How does a small protein grip a surface that mixes charges with hydrophobic patches? The target, an L,D-transpeptidase Cds6 family protein from Chitinibacter (possibly one domain of it), sets arginines and glutamates among leucines and aromatic rings. A binder must cover the greasy parts without burying polar groups unpartnered. Every structure and every gain, loss or tie described here is a computed estimate rather than a measurement.

Target sequence: MGKIFLAYSSALLISLQPAVWAAESPTLLRSQSAKAIDALLEQWSSAWQQQLLKPYLASYADTFTPEGGLTLAQWRTQREQRVLAGEFVQIRLRDVEIVAQQLDTAEVRFVQDYRSNLLRERNRKTLWLVREHGQWKIQRELAAPAP

Starting binder: MSREERRKSFLRVLEVLGGDYGEELEDENVMELFLRTVSRIKGVDEEELRREFERAKDPEERKRFAEKGFEEIALNGTEEDKRAFRSKFV

Folding the sequences together gives this model.
């Protein structure tokens, strides 16, 4: 859960019957998915901040569809340049909201604060996530200026 | 920051994050924003600008077209205009 944590932590801690709560509860499955989605966002933003291209790209789905009609190759070329640009990159995600969540898809919105030696920019971002091979991945990404 | 400093800052961001100016316009969302912004600044029809770009079959002509438009945006665009482009880079 990015900075969303502990929604069920007290209940889960009290009811530490491993086989019972992990396998059967729809609410527990949604909570586990939400935690996994937060882990994806942390992995994605951390890799970007460290300017580590391979871990950054690993957050994107095999079915990732670039916006604006770009091919994957065009998108990757542009994104590699942008991730690697600058002497440092700082990424902070705020107001993370899972606005829709199903078993294998999710829509997440947040405010992204980007800072590098070149610029500071605040964006509203939407990520459409899919589960591929048991892991949450980014299928689409859209950015707009935040007010 | 002065107008000239903001102009130079925007162009530096484009050179570092945008790469080849023509490549930025391969993204249709960037192209649409570009055409709308340049059209407003220069008072030229968006469809005419798009046709001019599409008729330039030489990649170098396309790069020059993009460069001229981004220079126009850098010089005469609002801060809101420039921010809209930068947000697409990050």

Mutations are always in the binder, and target residues are marked as such. Each trial modifies the working design, the best so far, and is compared with it.

## Trial 1

Is there any predicted binding benefit from L17W+R83Y? L17 rests against target R82 and A85, while R83 forms a salt bridge with target E121 and lies against target P145.

None: the pair is predicted to be a major liability, leaving no reliable binding pose. Either large ring might crowd its site, and tyrosine cannot supply the salt bridge.

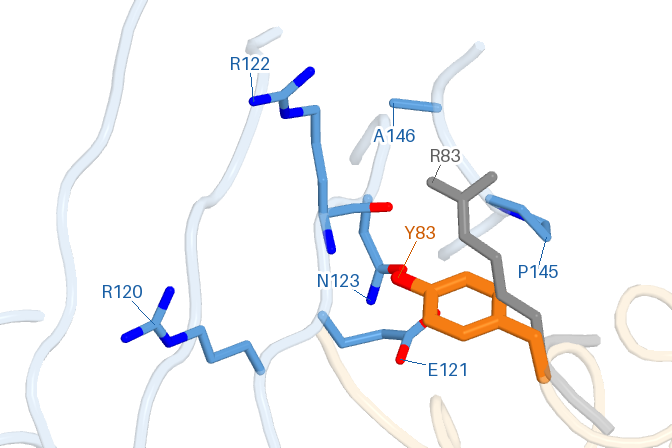
R83Y with target E121, R122 and P145; close-ups show old side chains in gray, new ones in orange and target residues in blue. Here and below, any dashes link polar atoms that lie close in one sampled model; a bond that most other predictions lack is treated as absent in the text.

## Trial 2

Which is predicted to bind more strongly, V13I+V90L or the working design? V13 touches target L119. The terminal V90 sits against target W48, Y114 and E121, its backbone hydrogen-bonding to target Q112 and K125.

Neither; they look equivalent in the prediction, so the starting design stays. I13 still meets target L119. L90 loses target W48 but adds a backbone hydrogen bond to target R79. Both sites seem to tolerate a slightly larger aliphatic group.

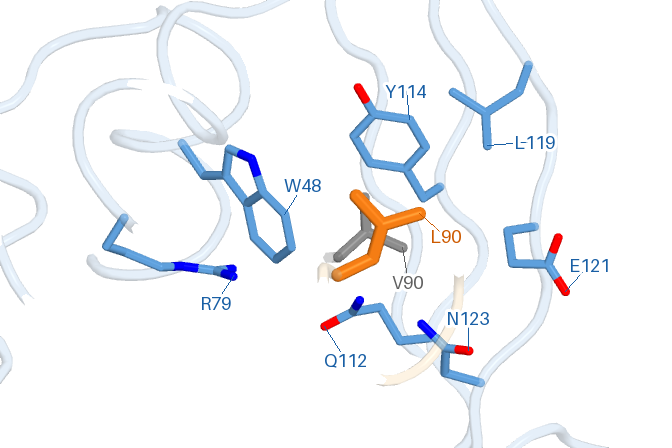
V90L with target W48, R79, Q112 and Y114.

## Trial 3

Is E67D+F89M predicted to be the better binder? Binder E67 has no lasting target contact. F89 lies against target R82, and its backbone bonds to target R79.

No, it is predicted to be far worse, with no dependable placement. Phenylalanine may suit the arginine's flat, charged end better than flexible methionine does, though E67D could also contribute.

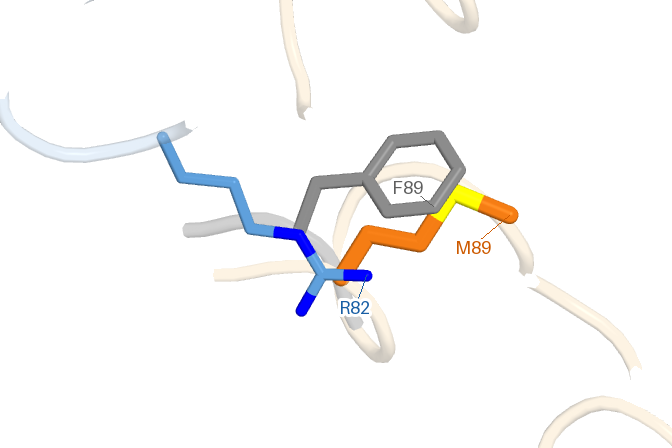
F89M with target R82.

## Trial 4

Does E28S+K88E reduce predicted binding? E28 meets target G68 backbone to backbone, and K88's backbone hydrogen-bonds to target R82.

Yes, predicted binding falls sharply and the pose becomes uncertain. Either replacement could in principle keep those backbone bonds, so the contacts do not explain the loss.

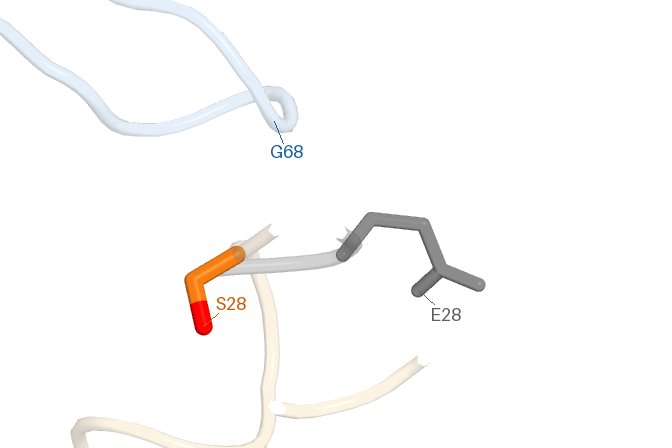
E28S with target G68.

## Trial 5

Does modelled binding gain anything from N29L+R83E? N29 grazes target E67 and G68, while R83 pairs with target E121.

No, the model finds a severe penalty and no convincing complex. E83 would face another negative charge, making repulsion plausible, but N29L's share is unknown.

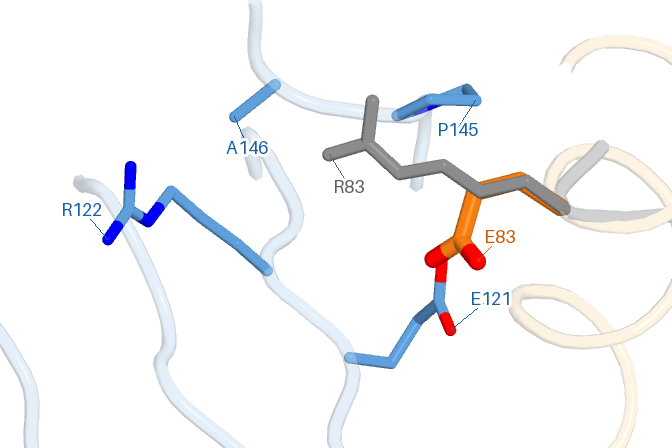
R83E with target E121, R122 and P145.

## Trial 6

How does S87I+F89Y rank against the working design? S87 touches target P145 and bonds through its backbone to target N123; F89 rests on target R82.

The working design is predicted to bind much more strongly, and the variant's position is unresolved. Branched isoleucine may not fit where serine does, or tyrosine's hydroxyl may lack room.

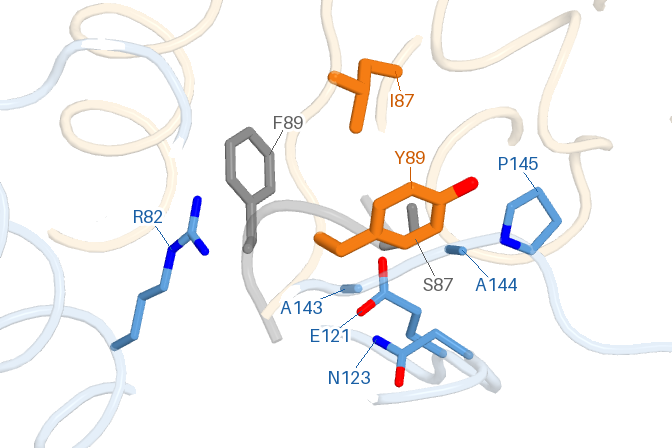
S87I+F89Y with target R82, N123 and P145.

## Trial 7

Is G19P+S87K an improvement? G19, in a loop, brushes target Q81, and S87 sits by target N123 and P145.

No, it is predicted to be much worse and finds no trustworthy pose. Proline could restrict the loop, while lysine may be too long for position 87.

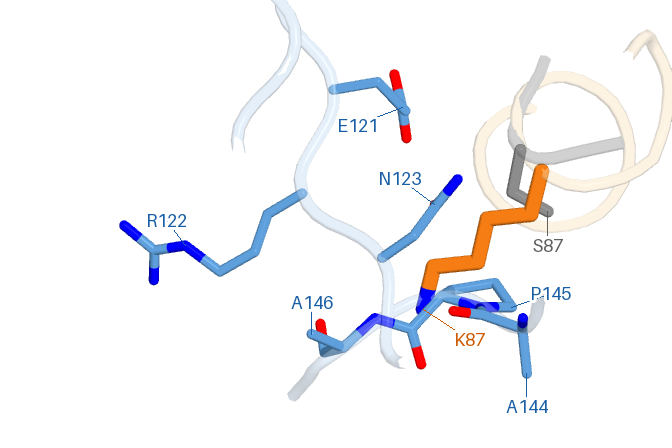
S87K with target E121, N123 and P145.

## Trial 8

Is R12K+E28R expected to weaken binding? R12 only skims target L118, and E28 shares a backbone hydrogen bond with target G68.

No, predicted binding holds, though the mutations are not kept. K12 stays peripheral and R28 preserves the contact with target G68. The charge reversal is probably tolerated here because the bond uses main-chain atoms.

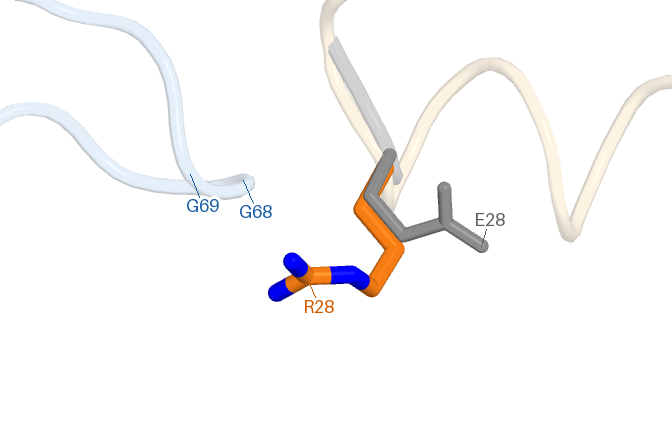
E28R with target G68 and G69.

## Trial 9

Is anything gained from L17F+D27L? L17 lies against target R82 and A85, and D27 against target L70.

No, the computed cost is large, with no settled pose. Leucine might seem a natural partner for target L70, but aspartate may help shape the binder's loop. Alternatively, a ring may fit poorly at 17.

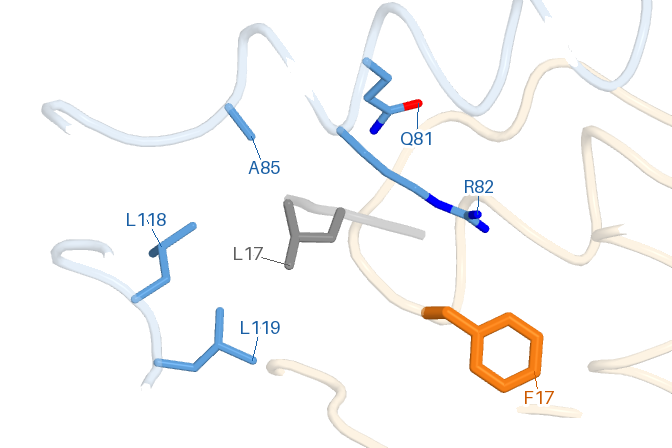
L17F with target R82, A85 and L119.

## Trial 10

Which has the stronger computed binding, R83S+V90L or the working design? R83 salt-bridges target E121, touches target P145 and bonds to the backbone of target R122 and A146. V90 contacts target W48, Y114 and E121.

The variant is predicted to be stronger and becomes the working design. S83 hydrogen-bonds to target E121, and L90 again trades target W48 for a backbone bond to target R79. Binder E24 loses its salt bridge with target R82.

Since V90L was part of a tie in trial 2, R83S is the likelier contributor, though it is never tested alone. Serine may satisfy the glutamate without the cost of immobilizing a long arginine.

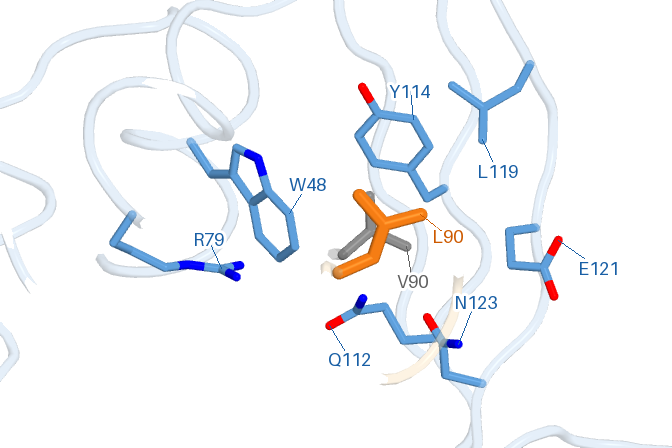
V90L with target R79, Q112, Y114 and E121.

## Trial 11

Is R12L+D27W expected to make a better binder? R12 is at the fringe of target L118, while D27 touches target L70.

No, the prediction is far worse and gives no clear docking position. As in trial 9, a hydrophobic replacement for D27 accompanies a loss, although R12L could be responsible.

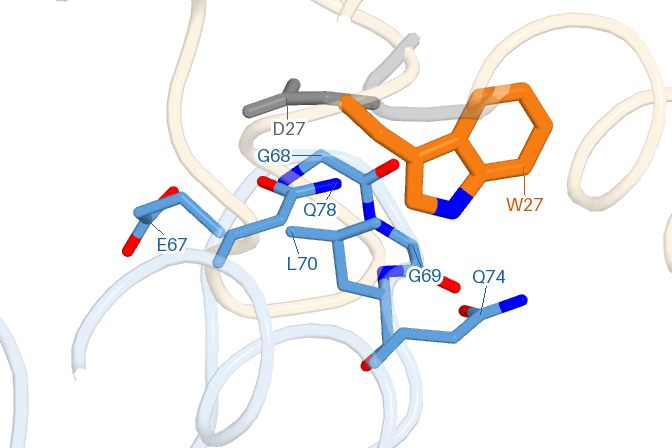
D27W with target L70, Q74 and Q78.

## Trial 12

Does S9R+K88S reduce modelled binding? S9 has no persistent target contact, and K88 now only grazes target R82.

No, predicted binding increases, and both mutations join the working design. R9 makes no steady contact and S88 remains marginal, while binder S87 exchanges a hydrogen bond to target N123 for close packing. Removing a positive charge near target R82 might help, but the contacts offer no clear explanation.

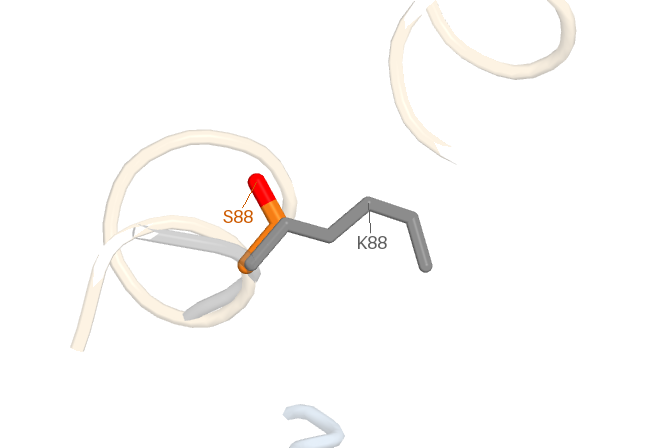
K88S, with no target residue close enough to draw.

## Trial 13

Is there a benefit from E24D+S87D? E24 lightly touches target Q78 and R82. S87 now hydrogen-bonds to target E121 and nestles against target N123 and P145.

None; a heavy loss is predicted, with no credible pose. Aspartate at 87 would put a negative charge beside target E121 in place of a hydrogen-bond donor, though shortening E24 may matter too.

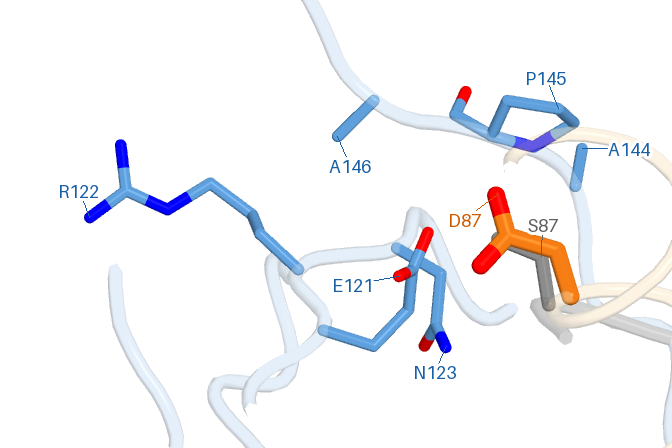
S87D with target E121, N123 and P145.

## Trial 14

Which ranks higher, S83H+F89D or the working design? S83 bonds to target E121, and F89 leans on target R82.

The working design does, by a wide computed margin; the variant cannot be placed reliably. Aspartate could pair with arginine but gives up the ring's broad surface, and histidine may fit less well than serine.

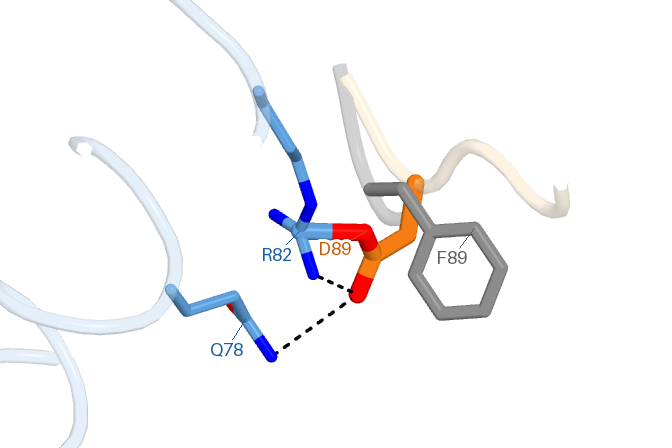
F89D with target Q78 and R82.

## Trial 15

Is E28R+R86F predicted to be the better binder? E28 contacts target G68, while R86 lies along target L119 and forms a salt bridge with target E121.

No, it is predicted to be much worse, without a well-defined pose. E28R was tolerated in trial 8, so the missing salt bridge is a tempting explanation, but this pair cannot establish it.

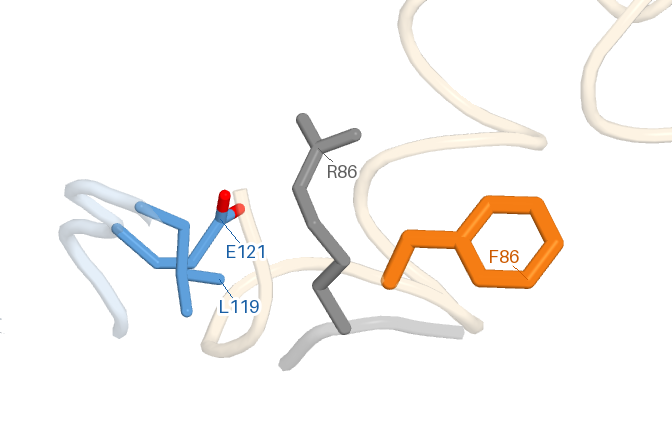
R86F with target L119 and E121.

## Trial 16

Does M1E+N29D weaken computed binding? M1 has no regular target contact, and N29 skims target E67, G68 and L142.

Yes, greatly in the model, which yields no secure pose. Both mutations add negative charge, but D29 would be near target E67 and is the more natural suspect.

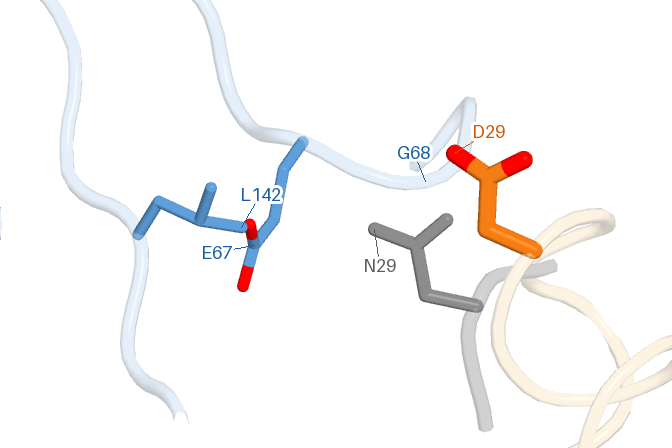
N29D with target E67, G68 and L142.

## Trial 17

Is E28R+N29D expected to help binding? E28 bonds to the backbone of target G68, and neighboring N29 borders target E67.

No, it is a large predicted liability, and the pose is again doubtful. Sharing N29D with trial 16 strengthens the case against an acid there, without isolating it.

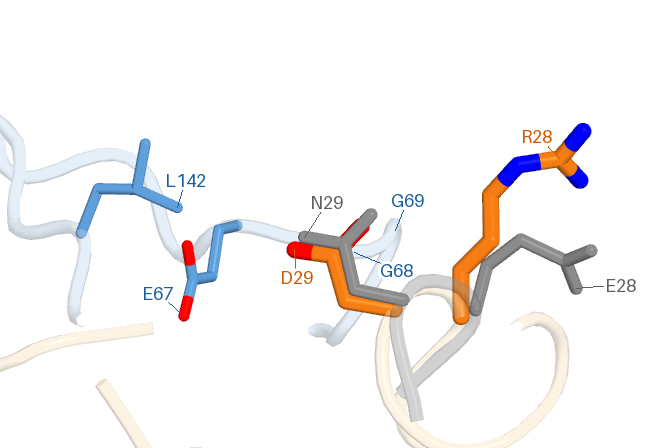
E28R+N29D with target E67, G68 and L142.

## Trial 18

Which is expected to bind more strongly, K82Q+R86F or the working design? Binder K82 makes no sustained target contact; R86 touches target L119 and pairs with target E121.

Neither; they are predicted to be comparable, and the working design stays. Q82 still has no steady contact, while F86 covers target L119 and E121 without a salt bridge. Packing may therefore suffice at 86, and the loss in trial 15 seems to depend on the combination.

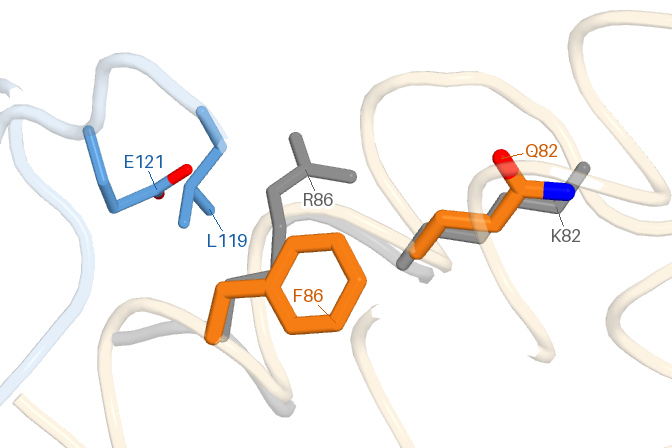
K82Q+R86F with target L119 and E121.

## Trial 19

Is L17R+F89W predicted to bind better? L17 now contacts target R82 and L119, and F89 also rests against target R82.

No, it is predicted to bind far worse, with no reliable arrangement. R17 would bring like charges together, and tryptophan may be too large at 89.

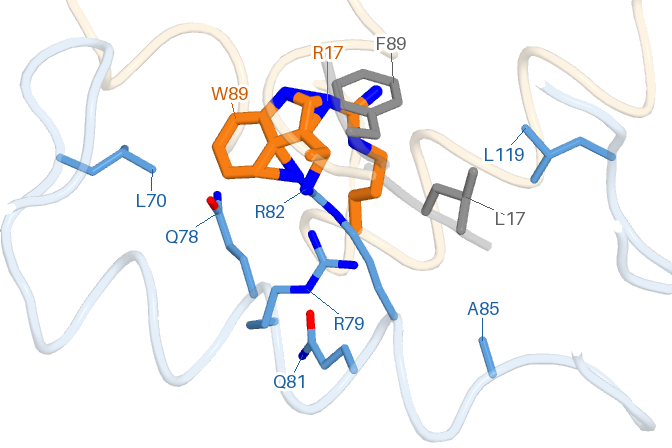
L17R+F89W with target R79, R82 and L119.

## What this target wants

The best design comes from trial 12 and carries S9R+R83S+K88S+V90L. It is predicted to bind better than the start, with a confidently modelled interface.

Final binder: MSREERRKRFLRVLEVLGGDYGEELEDENVMELFLRTVSRIKGVDEEELRREFERAKDPEERKRFAEKGFEEIALNGTEEDKSAFRSSFL

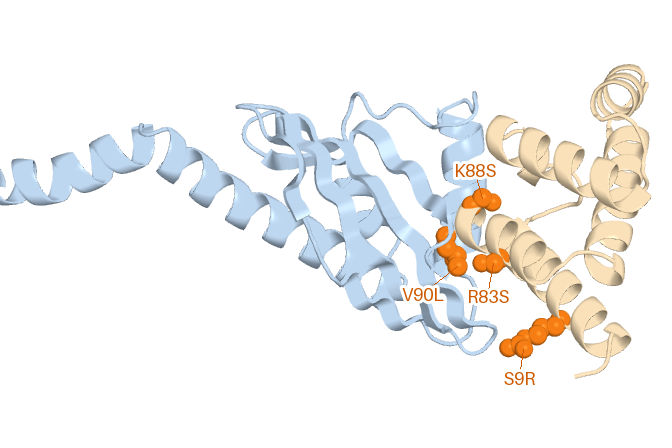
The final complex, with the target pale blue, the binder pale orange and side chains that differ from the start as orange spheres.

In the binder's first helix, the predictions favor aliphatic side chains at 13, 16 and 17, covering target A85, L118, L119 and R82. In the following stretch, E23 and E28 make backbone bonds to target Q78 and G68, and the predictions support keeping D27 and a neutral N29.

At the C-terminal end, they favor small hydroxyl-bearing serines at 83 and 87 beside target E121, and serine at 88. Position 86 accepts arginine or, in one pairing, phenylalanine against target L119. F89 lies on target R82, while L90 touches target Y114 and bonds through its backbone to target R79, Q112 and K125.

The predictions discourage acids at 29, 83 and 87, rings or arginine at 17, hydrophobic groups at 27, longer side chains at 87 and replacing F89. Because every mutation came with a partner, each warning about a single position remains an inference.